# Pairing a minibinder with the tail of a bacterial nucleotidyltransferase domain protein

The chemical problem at this site is that much of it is loop. The target, a bacterial nucleotidyltransferase domain-containing protein, ends in a strand and a long tail where backbone amides, greasy side chains and charges sit side by side. A binder has to make up for the water it strips from the polar groups while also covering the nonpolar ones. The binder here is an 87-residue miniprotein. All structures and outcomes below are computed predictions, plausible but untested by experiment.

Target sequence: MLQASLQRVLEKLRTEVQAFYGERLVSLVIFGSVGRGTPGFDSDIDFLVIVRDPPAGRMKRIREFDAVEERINPLIESLRPDGIHTSLSPVIKSPEEALQGSPLFFDMVEDAKILFDPGGFFAGVLAKSRNRLQALGSQRVRLGNAWYWILKPDIQRGEVFEI

Starting binder: MEYRASDGAILRVEKRDGRLSFVTDLAPDSTVPPDARRTAQLRRLAPGDDDEILLTITIDSASGITEFFIYINDRLEVRGAAIEVLQ

Predicted structure:
Amino acid sequence: MLQASLQRVLEKLRTEVQAFYGERLVSLVIFGSVGRGTPGFDSDIDFLVIVRDPPAGRMKRIREFDAVEERINPLIESLRPDGIHTSLSPVIKSPEEALQGSPLFFDMVEDAKILFDPGGFFAGVLAKSRNRLQALGSQRVRLGNAWYWILKPDIQRGEVFEI
Amino acid sequence: MEYRASDGAILRVEKRDGRLSFVTDLAPDSTVPPDARRTAQLRRLAPGDDDEILLTITIDSASGITEFFIYINDRLEVRGAAIEVLQ
């Protein structure tokens, strides 16, 4: 019930994102609990949109995305009688920003669900993030319904490490 | 940036070429033993915390525990820091 309902939302999300951004769309990736396959009835849908030439500034990107959200909201609202209280939580980046890397991508190495990535752009970004975690000797640890990284377990005094 | 704990533990943080680097050190008058164990932990903060990442540097020794809490956004900008010395 919950999984099937969320899957319908993910299909609608993919369709509407592709229609809105068209050829600008590079990747669409689900992360967080939904990407992990462990959603609750109140879980947000955390997702990353990689799109060419987005507006400068986070708020302008979110305002542009409002048009997509308006087309999806009726479906989300229709799920409330079933006790499902989800909402869309977009992160919108350019390809250049994604190539710089982000600690956000560390969680995605194991939890990402790729909805759109025909050129393999984001798969390459994840491979780079995975390599950084391996180089640091990182270990992921479960804490309740969340994860944290023991990013580097033995730092020597004066040793430089990077993220 | 340099963060200095009351026990003389030091954490230096530098952004260079789009990367964030970290170095630990001890002040000459530090009470932290030189053989303290040092670890880095990274956690994505709870939902609703605008893509913030918490990096915790822990220095654990017989004299106590020193922790540097570094709040970082997904663009590798340091948004805040806190220091705890326990013991």
């Amino acid at each position: 019930m919950l999984q099937a309902s969320l899957q319908r939302v993910l299909e609608k999300l993919r369709t509407e994102v592709q229609a809105f951004y068209g050829e600008r769309l590079v990747s669409l990736v689900i992360f967080g609990s939904v990407g992990r396959g462990t959603p609750g009835f109140d879980s947000d849908i955390d997702f990353l949109v990689i799109v060419r030439d987005p507006p400068a500034g986070r708020m302008k990107r979110i305002r542009e995305f409002d048009a997509v959200e308006e087309r999806i909201n009726p479906l989300i609202e229709s799920l409330r009688p079933d006790g499902i209280h989800t909402s869309l939580s977009p992160v919108i980046k350019s390809p250049e920003e994604a190539l710089q890397g982000s600690p956000l991508f560390f969680d995605m190495v194991e939890d990402a669900k790729i909805l759109f990535d025909p050129g393999g752009f984001f798969a390459g970004v994840l491979a780079k993030s995975r390599n950084r975690l391996q180089a640091l000797g990182s270990q992921r640890v479960r804490l309740g319904n969340a994860w944290y990284w023991i990013l580097k377990p033995d730092i020597q005094r004066g040793e430089v490490f990077e993220i | 940036m340099e963060y200095r704990a009351s026990d003389g533990a030091i954490l230096r943080v530098e952004k260079r070429d789009g990367r964030l680097s970290f170095v630990t050190d001890l002040a000459p008058d530090s009470t932290v033993p030189p053989d303290a164990r040092r670890t880095a932990q990274l956690r994505r903060l709870a939902p609703g915390d605008d893509d913030e990442i918490l990096l915790t540097i822990t220095i654990d020794s017989a004299s106590g525990i020193t922790e540097f809490f570094i709040y970082i956004n997904d663009r590798l900008e340091v948004r805040g820091a806190a220091i705890e010395v326990l013991q």

Each design is compared with the parent, meaning the best design up to that point. Mutations are always in the binder, and target residues are labelled as such.

## The strands along the target's tail

At the start, binder strand 3 makes backbone hydrogen bonds to target G158, F161 and I163, while strand 4 does the same with target W149, L151, K152 and I155.

The first mutation, D25->E, classifies as neutral for predicted affinity. D25 on strand 3 forms a salt bridge with target R157, whereas the longer glutamate only grazes that arginine. The bridge seems to be worth little, as is common for charge pairs that compete with water. The starting binder remains the parent.

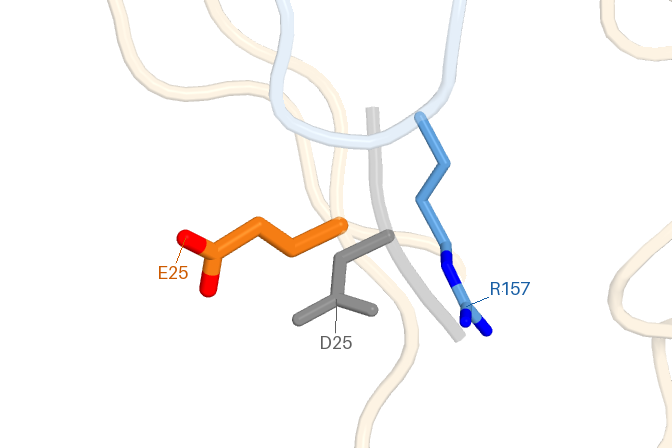
D25->E beside target R157, with the old side chain in gray, the new one in orange and the target in blue. Dashes in these pictures mark polar contacts in a single prediction; only those that persist from model to model count as bonds in the text.

Next come A40->P, L42->A and I53->V together, and predicted binding worsens sharply. On strand 4 of the parent, A40 pairs with the backbone of target L151 and K152, and L42 lies against target F106, W149 and L151. I53 on strand 5 touches target P103. The variant cannot be placed reliably, so its contacts are unknown. Proline removes a backbone NH and the other mutations shrink hydrophobic side chains, so any of them could contribute.

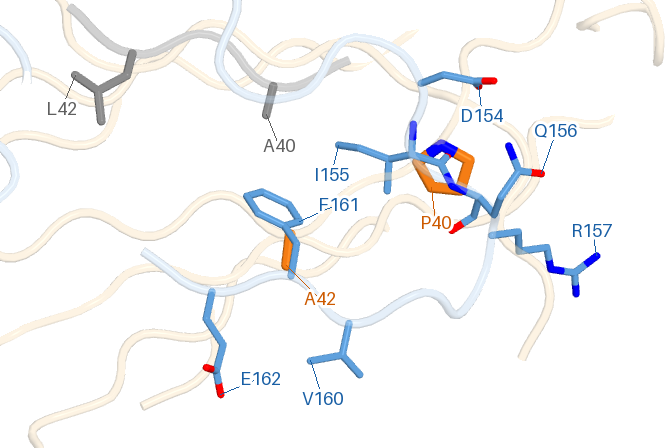
A40->P and L42->A superimposed on the parent's pose, with target residues including I155, V160 and F161.

In the modelled complex, the design with L20->F, R37->S and T39->W binds far less favorably than the parent. L20 normally pairs with the backbone of target I163, while T39 rests on target P153 and R37 just brushes it. No dependable arrangement emerges after the change. The added aromatic bulk may crowd the paired strands, though the individual effects cannot be separated.

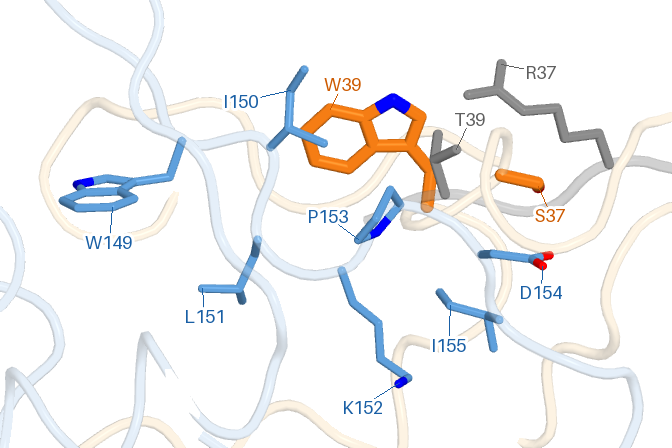
T39->W and R37->S laid over the parent's pose, alongside target W149 through I155.

If F22->Y is introduced, binding is expected to weaken. F22 on strand 3 pairs with the backbone of target F161 and sets its ring against target F161 and I163. The tyrosine variant has no well-defined binding mode. Since the only addition is a hydroxyl, the likely trouble is a polar group in snug, nonpolar surroundings.

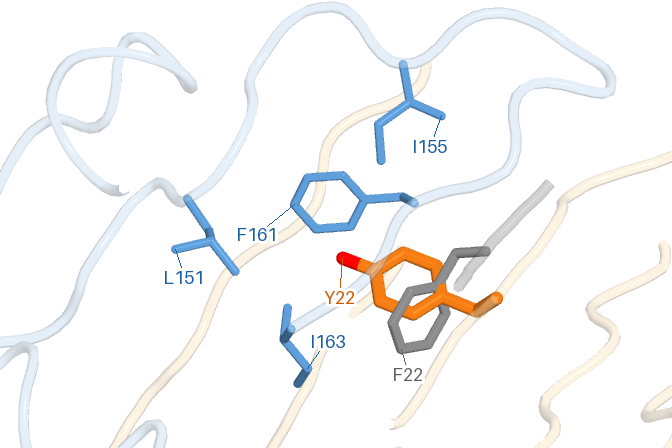
F22->Y among target L151, I155, F161 and I163.

With R38->K, Q41->L and I57->L in place, the prediction is a much poorer binder. Parent R38 bonds to the backbone of target I155 and lies along target I155 and R157. Q41 skims the target strand from Y148 to L151, and I57 on strand 5 meets target F161. The variant's position is uncertain, and no one mutation can take the blame. Even a swap of isoleucine for leucine moves a branch point, which can alter packing.

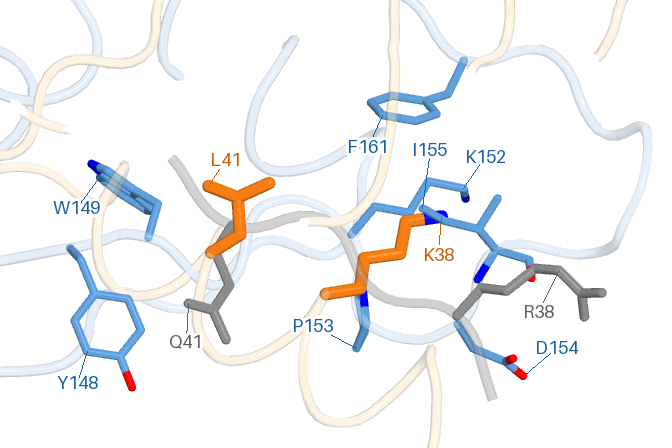
R38->K and Q41->L overlaid on the parent's pose, near target Y148, W149, P153 and I155.

## Side chains within the paired strands

The single mutation Q41->M classifies as strongly reducing predicted affinity. Glutamine makes only glancing contact with target Y148 through L151, and the methionine variant yields no trustworthy complex. Those light contacts do not explain so large a loss.

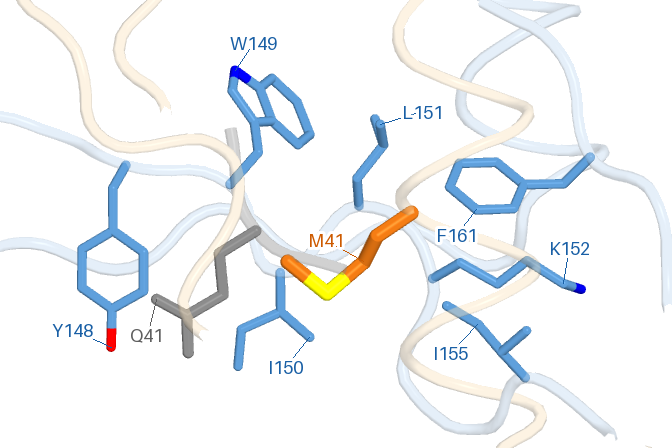
Q41->M placed on the parent's pose, beside target Y148, W149, I150 and L151.

For F22->P, the computed consequence is weaker binding. Proline has neither the aromatic ring that covers target F161 and I163 nor an NH to offer for strand pairing. Either loss could matter, but the variant's placement is too unsure to tell.

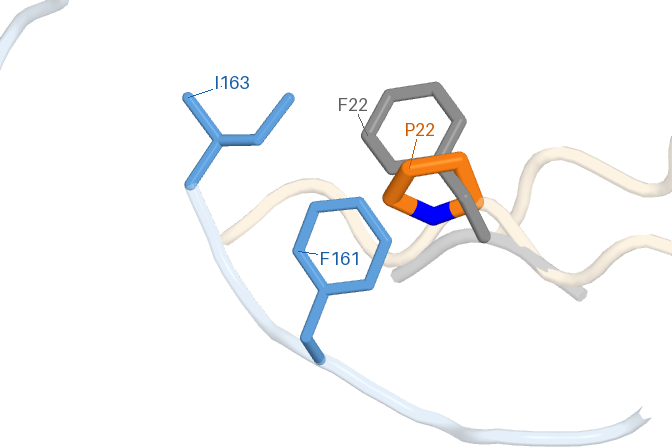
F22->P with target F161 and I163.

Modelled against the target, the F22->H variant binds much less favorably than the parent. Histidine keeps a flat ring, but brings polar nitrogens to the spot where phenylalanine meets target F161 and I163. Again there is no reliable new geometry. Taken with tyrosine and proline, this suggests that the position needs a ring that is both aromatic and nonpolar.

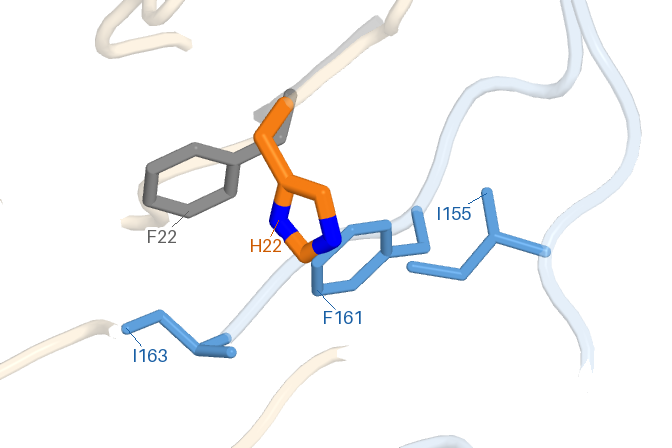
F22->H superimposed on the parent's pose, with target I155, F161 and I163.

Introduce L42->P, and binding is predicted to fall steeply. L42 both pairs with the backbone of target W149 and nestles among target F106, W149 and L151. The proline variant finds no clear docking position, probably because it compromises the strand pairing and the hydrophobic packing at once.

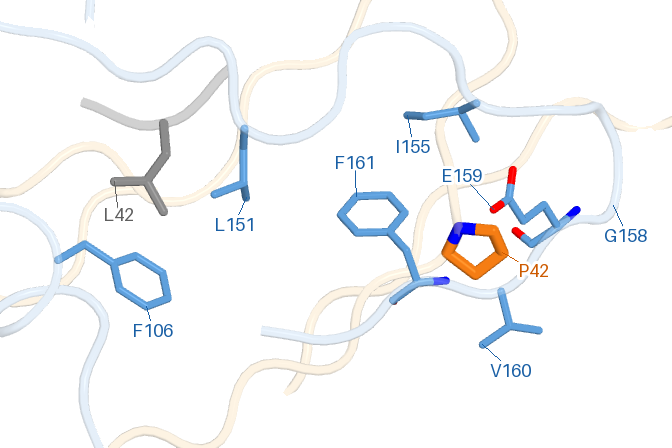
L42->P laid over the parent's pose, with target residues including F106, L151 and F161.

With R44->W in place, the binder is expected to hold the target far less well. R44 on strand 4 only grazes target F31, L104 and D107 in this parent, and the tryptophan variant cannot be positioned with confidence. A rigid indole may fit badly where a flexible cation is tolerated, but the contacts do not establish that.

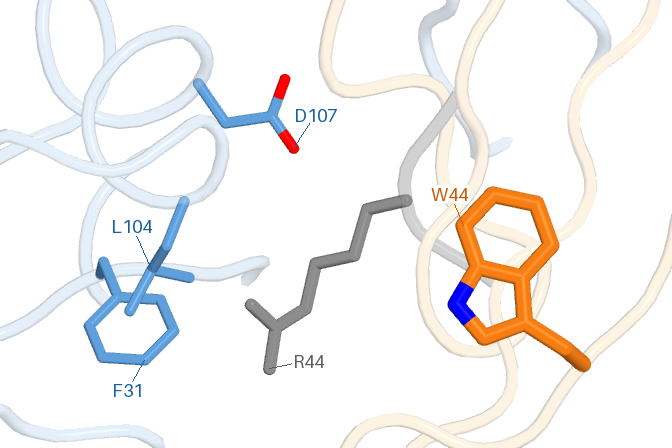
R44->W overlaid on the parent's pose, near target F31, L104 and D107.

A40->F falls in the class of large predicted affinity losses. A40 bonds to the backbone of target L151 and K152, with its methyl against target F161. The variant gives no credible complex to inspect. My reading is that a phenyl ring needs more room than these closely paired chains allow. The parent is still the starting binder.

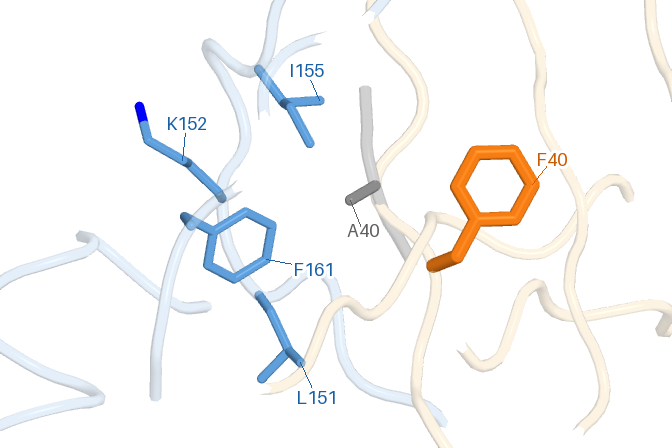
A40->F among target L151, K152, I155 and F161.

## The patch around target P103

The mutation here is L76->N, in a binder loop, and predicted binding improves greatly. Leucine leans on target P103 and I163. Asparagine keeps the proline contact, gives up the isoleucine and hydrogen bonds to the backbone of target G101. Binder I53 and D74 also gain contact with target L104. A small amide plausibly suits this exposed backbone better than a hydrocarbon does, and may let its neighbors settle closer. This design becomes the parent.

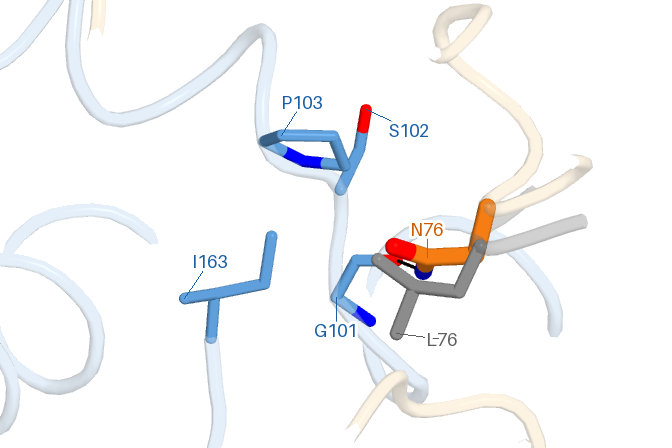
L76->N beside target G101, S102, P103 and I163.

In the computed complex, the I53->F variant binds more favorably than that new parent. This strand 5 position touches target P103 and L104 both before and after. With the partners unchanged, the gain probably comes from a broad ring covering the nonpolar helix surface more fully. F53 is carried forward with N76.

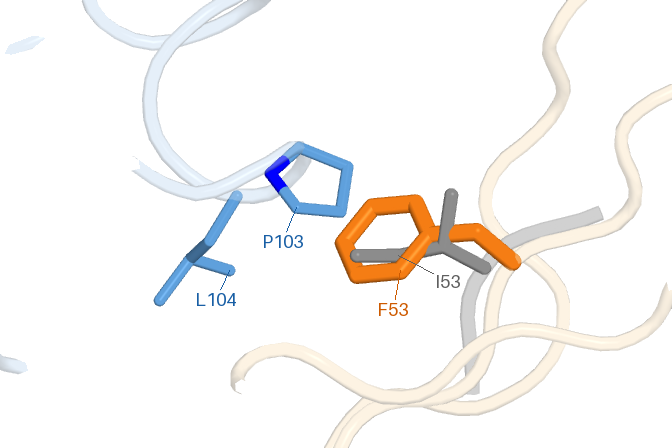
I53->F against target P103 and L104.

## The flanks of the strands and nearby loops

If V23->R, R38->L and R75->A are added, predicted binding stays about the same. R23 keeps valine's contacts with target G158 and V160 and adds a hydrogen bond to that glycine's backbone. L38 still pairs with target I155, but loses both the packing and the like-charge encounter with target R157. A75 drops out of the interface, removing a positive charge near target R58, and binder L55 now reaches target I163. The electrostatics look tidier, yet the changes either cancel or matter little, and none is kept.

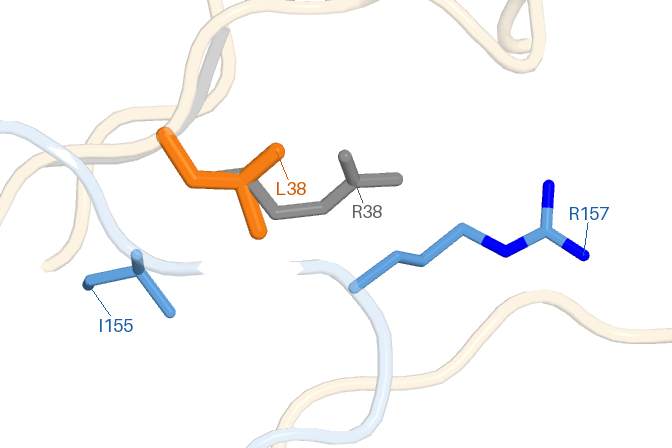
R38->L with target I155 and R157.

With V23->Q, Q41->T and D51->N in place, the binder is predicted to bind better. Q23 retains the packing against target G158 and V160 and hydrogen bonds to the glycine's backbone. Q41 rests on target Y148 in this parent, and T41 extends that contact to target I150. In a binder loop, D51 has no consistent partner, while N51 lightly touches target F31, V91 and L104.

Elsewhere, binder T39 gains a hydrogen bond to the backbone of target P153, and binder L55 meets target I163. Threonine's preference for strands may help, as may removing the charge at binder position 51, but no design isolates either. All three mutations pass into the new parent.

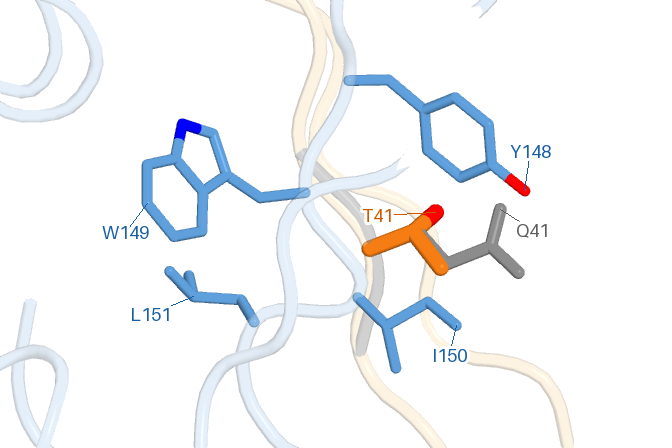
Q41->T alongside target Y148, W149, I150 and L151.

Q23->P classifies as sharply lowering predicted affinity. Proline still touches target V160 but loses the hydrogen bond and packing with target G158, and binder D74 slips off target L104. Valine serves here in earlier parents without that hydrogen bond, so distortion of strand 3 by proline is a likely part of the cost.

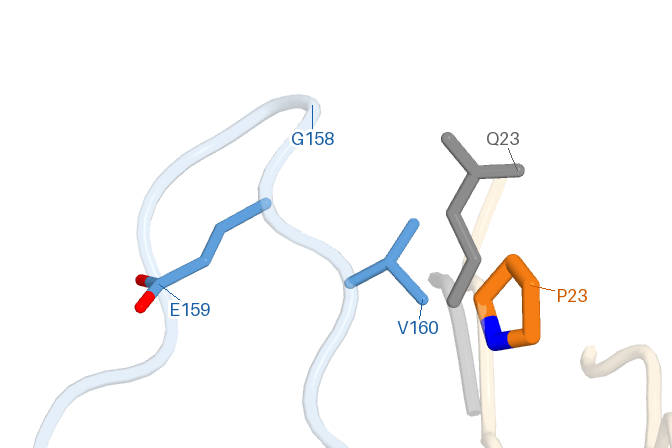
Q23->P beside target G158, E159 and V160.

For S21->N, R44->P and N76->D together, the modelled result is weaker binding. N21 sits against target V160 and E162, which serine only skims. R44 has a salt bridge to target D46 in this parent, and P44 trades it for contact with target W147. D76, like N76 at this stage, only brushes target G101 through P103, but it is charged and its side chain cannot donate a hydrogen bond.

Binder D50 also moves against target F31 and L104, close to the like charge of target D46. Meanwhile binder T41 loses target I150 and binder D74 loses target L104. Poorer charge pairing may outweigh the new packing, and the parent stands.

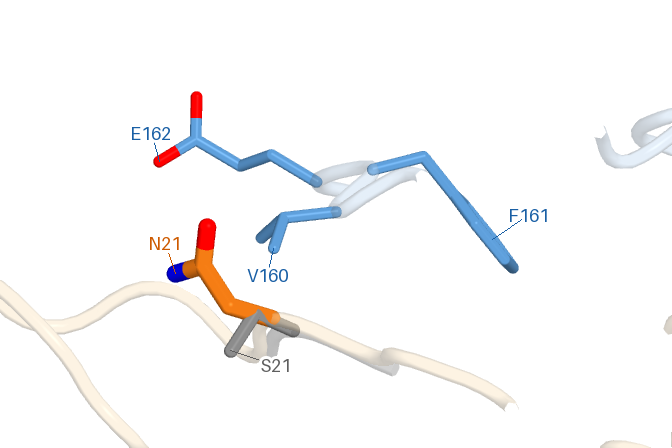
S21->N near target V160, F161 and E162.

In the modelled complex, the design with D17->S, S21->N and L55->F binds about as favorably as the parent. Binder loop position 17 hardly reaches target Q100 with either side chain. N21 turns serine's passing contact into packing and a hydrogen bond with target E162. F55 on strand 5 spreads across target L151, F161 and I163, where leucine meets only the last. Binder R19 also gains packing with target Q100, and N76 regains its bond to target G101. The extra contacts bring no clear predicted benefit, so the parent is retained.

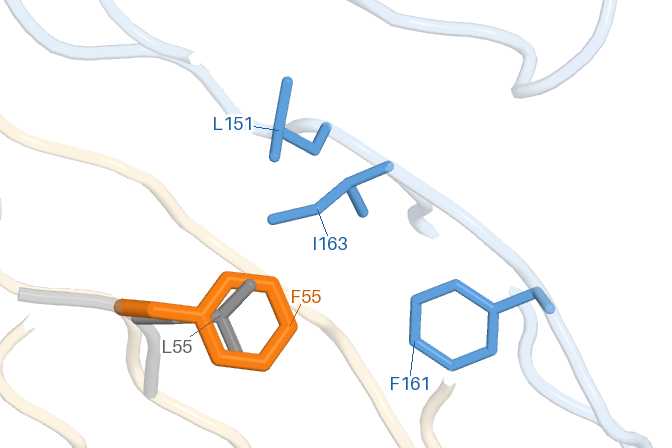
L55->F among target L151, F161 and I163.

## The interface as a whole

The best design carries V23->Q, Q41->T, D51->N, I53->F and L76->N. It is predicted to bind far better than the start, and its interface is modelled with confidence.

Final binder: MEYRASDGAILRVEKRDGRLSFQTDLAPDSTVPPDARRTATLRRLAPGDDNEFLLTITIDSASGITEFFIYINDRNEVRGAAIEVLQ

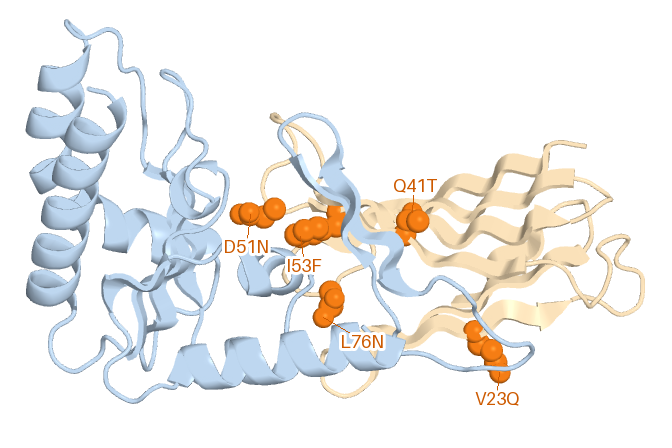
The whole final complex, with the target in pale blue, the binder in pale orange and the side chains that differ from the start as orange spheres.

The predictions favor a binder that satisfies the target's backbone, through strand pairing at binder positions 20, 22, 38, 40 and 42. Nonpolar side chains of the appropriate size support that pairing: phenylalanine at 22 against target F161 and I163, a small alanine at 40, and leucine at 42 against target F106 and L151. Binder L55 and I57 add cover for the tail, and an aromatic ring at 53 is preferred over target P103 and L104.

Around that core, the predictions favor neutral polar groups. Asparagine at binder position 76 has the clearest support, although its hydrogen bond to target G101 comes and goes and is not steady in the final design. Q23, T41 and N51 are supported only as a set. Binder R44 and D74 supply salt bridges to target D46 and K93.

The changes to avoid, on these predictions, are proline in the pairing strands, a polar ring at binder position 22, methionine at 41, and large aromatics at 40 or 44.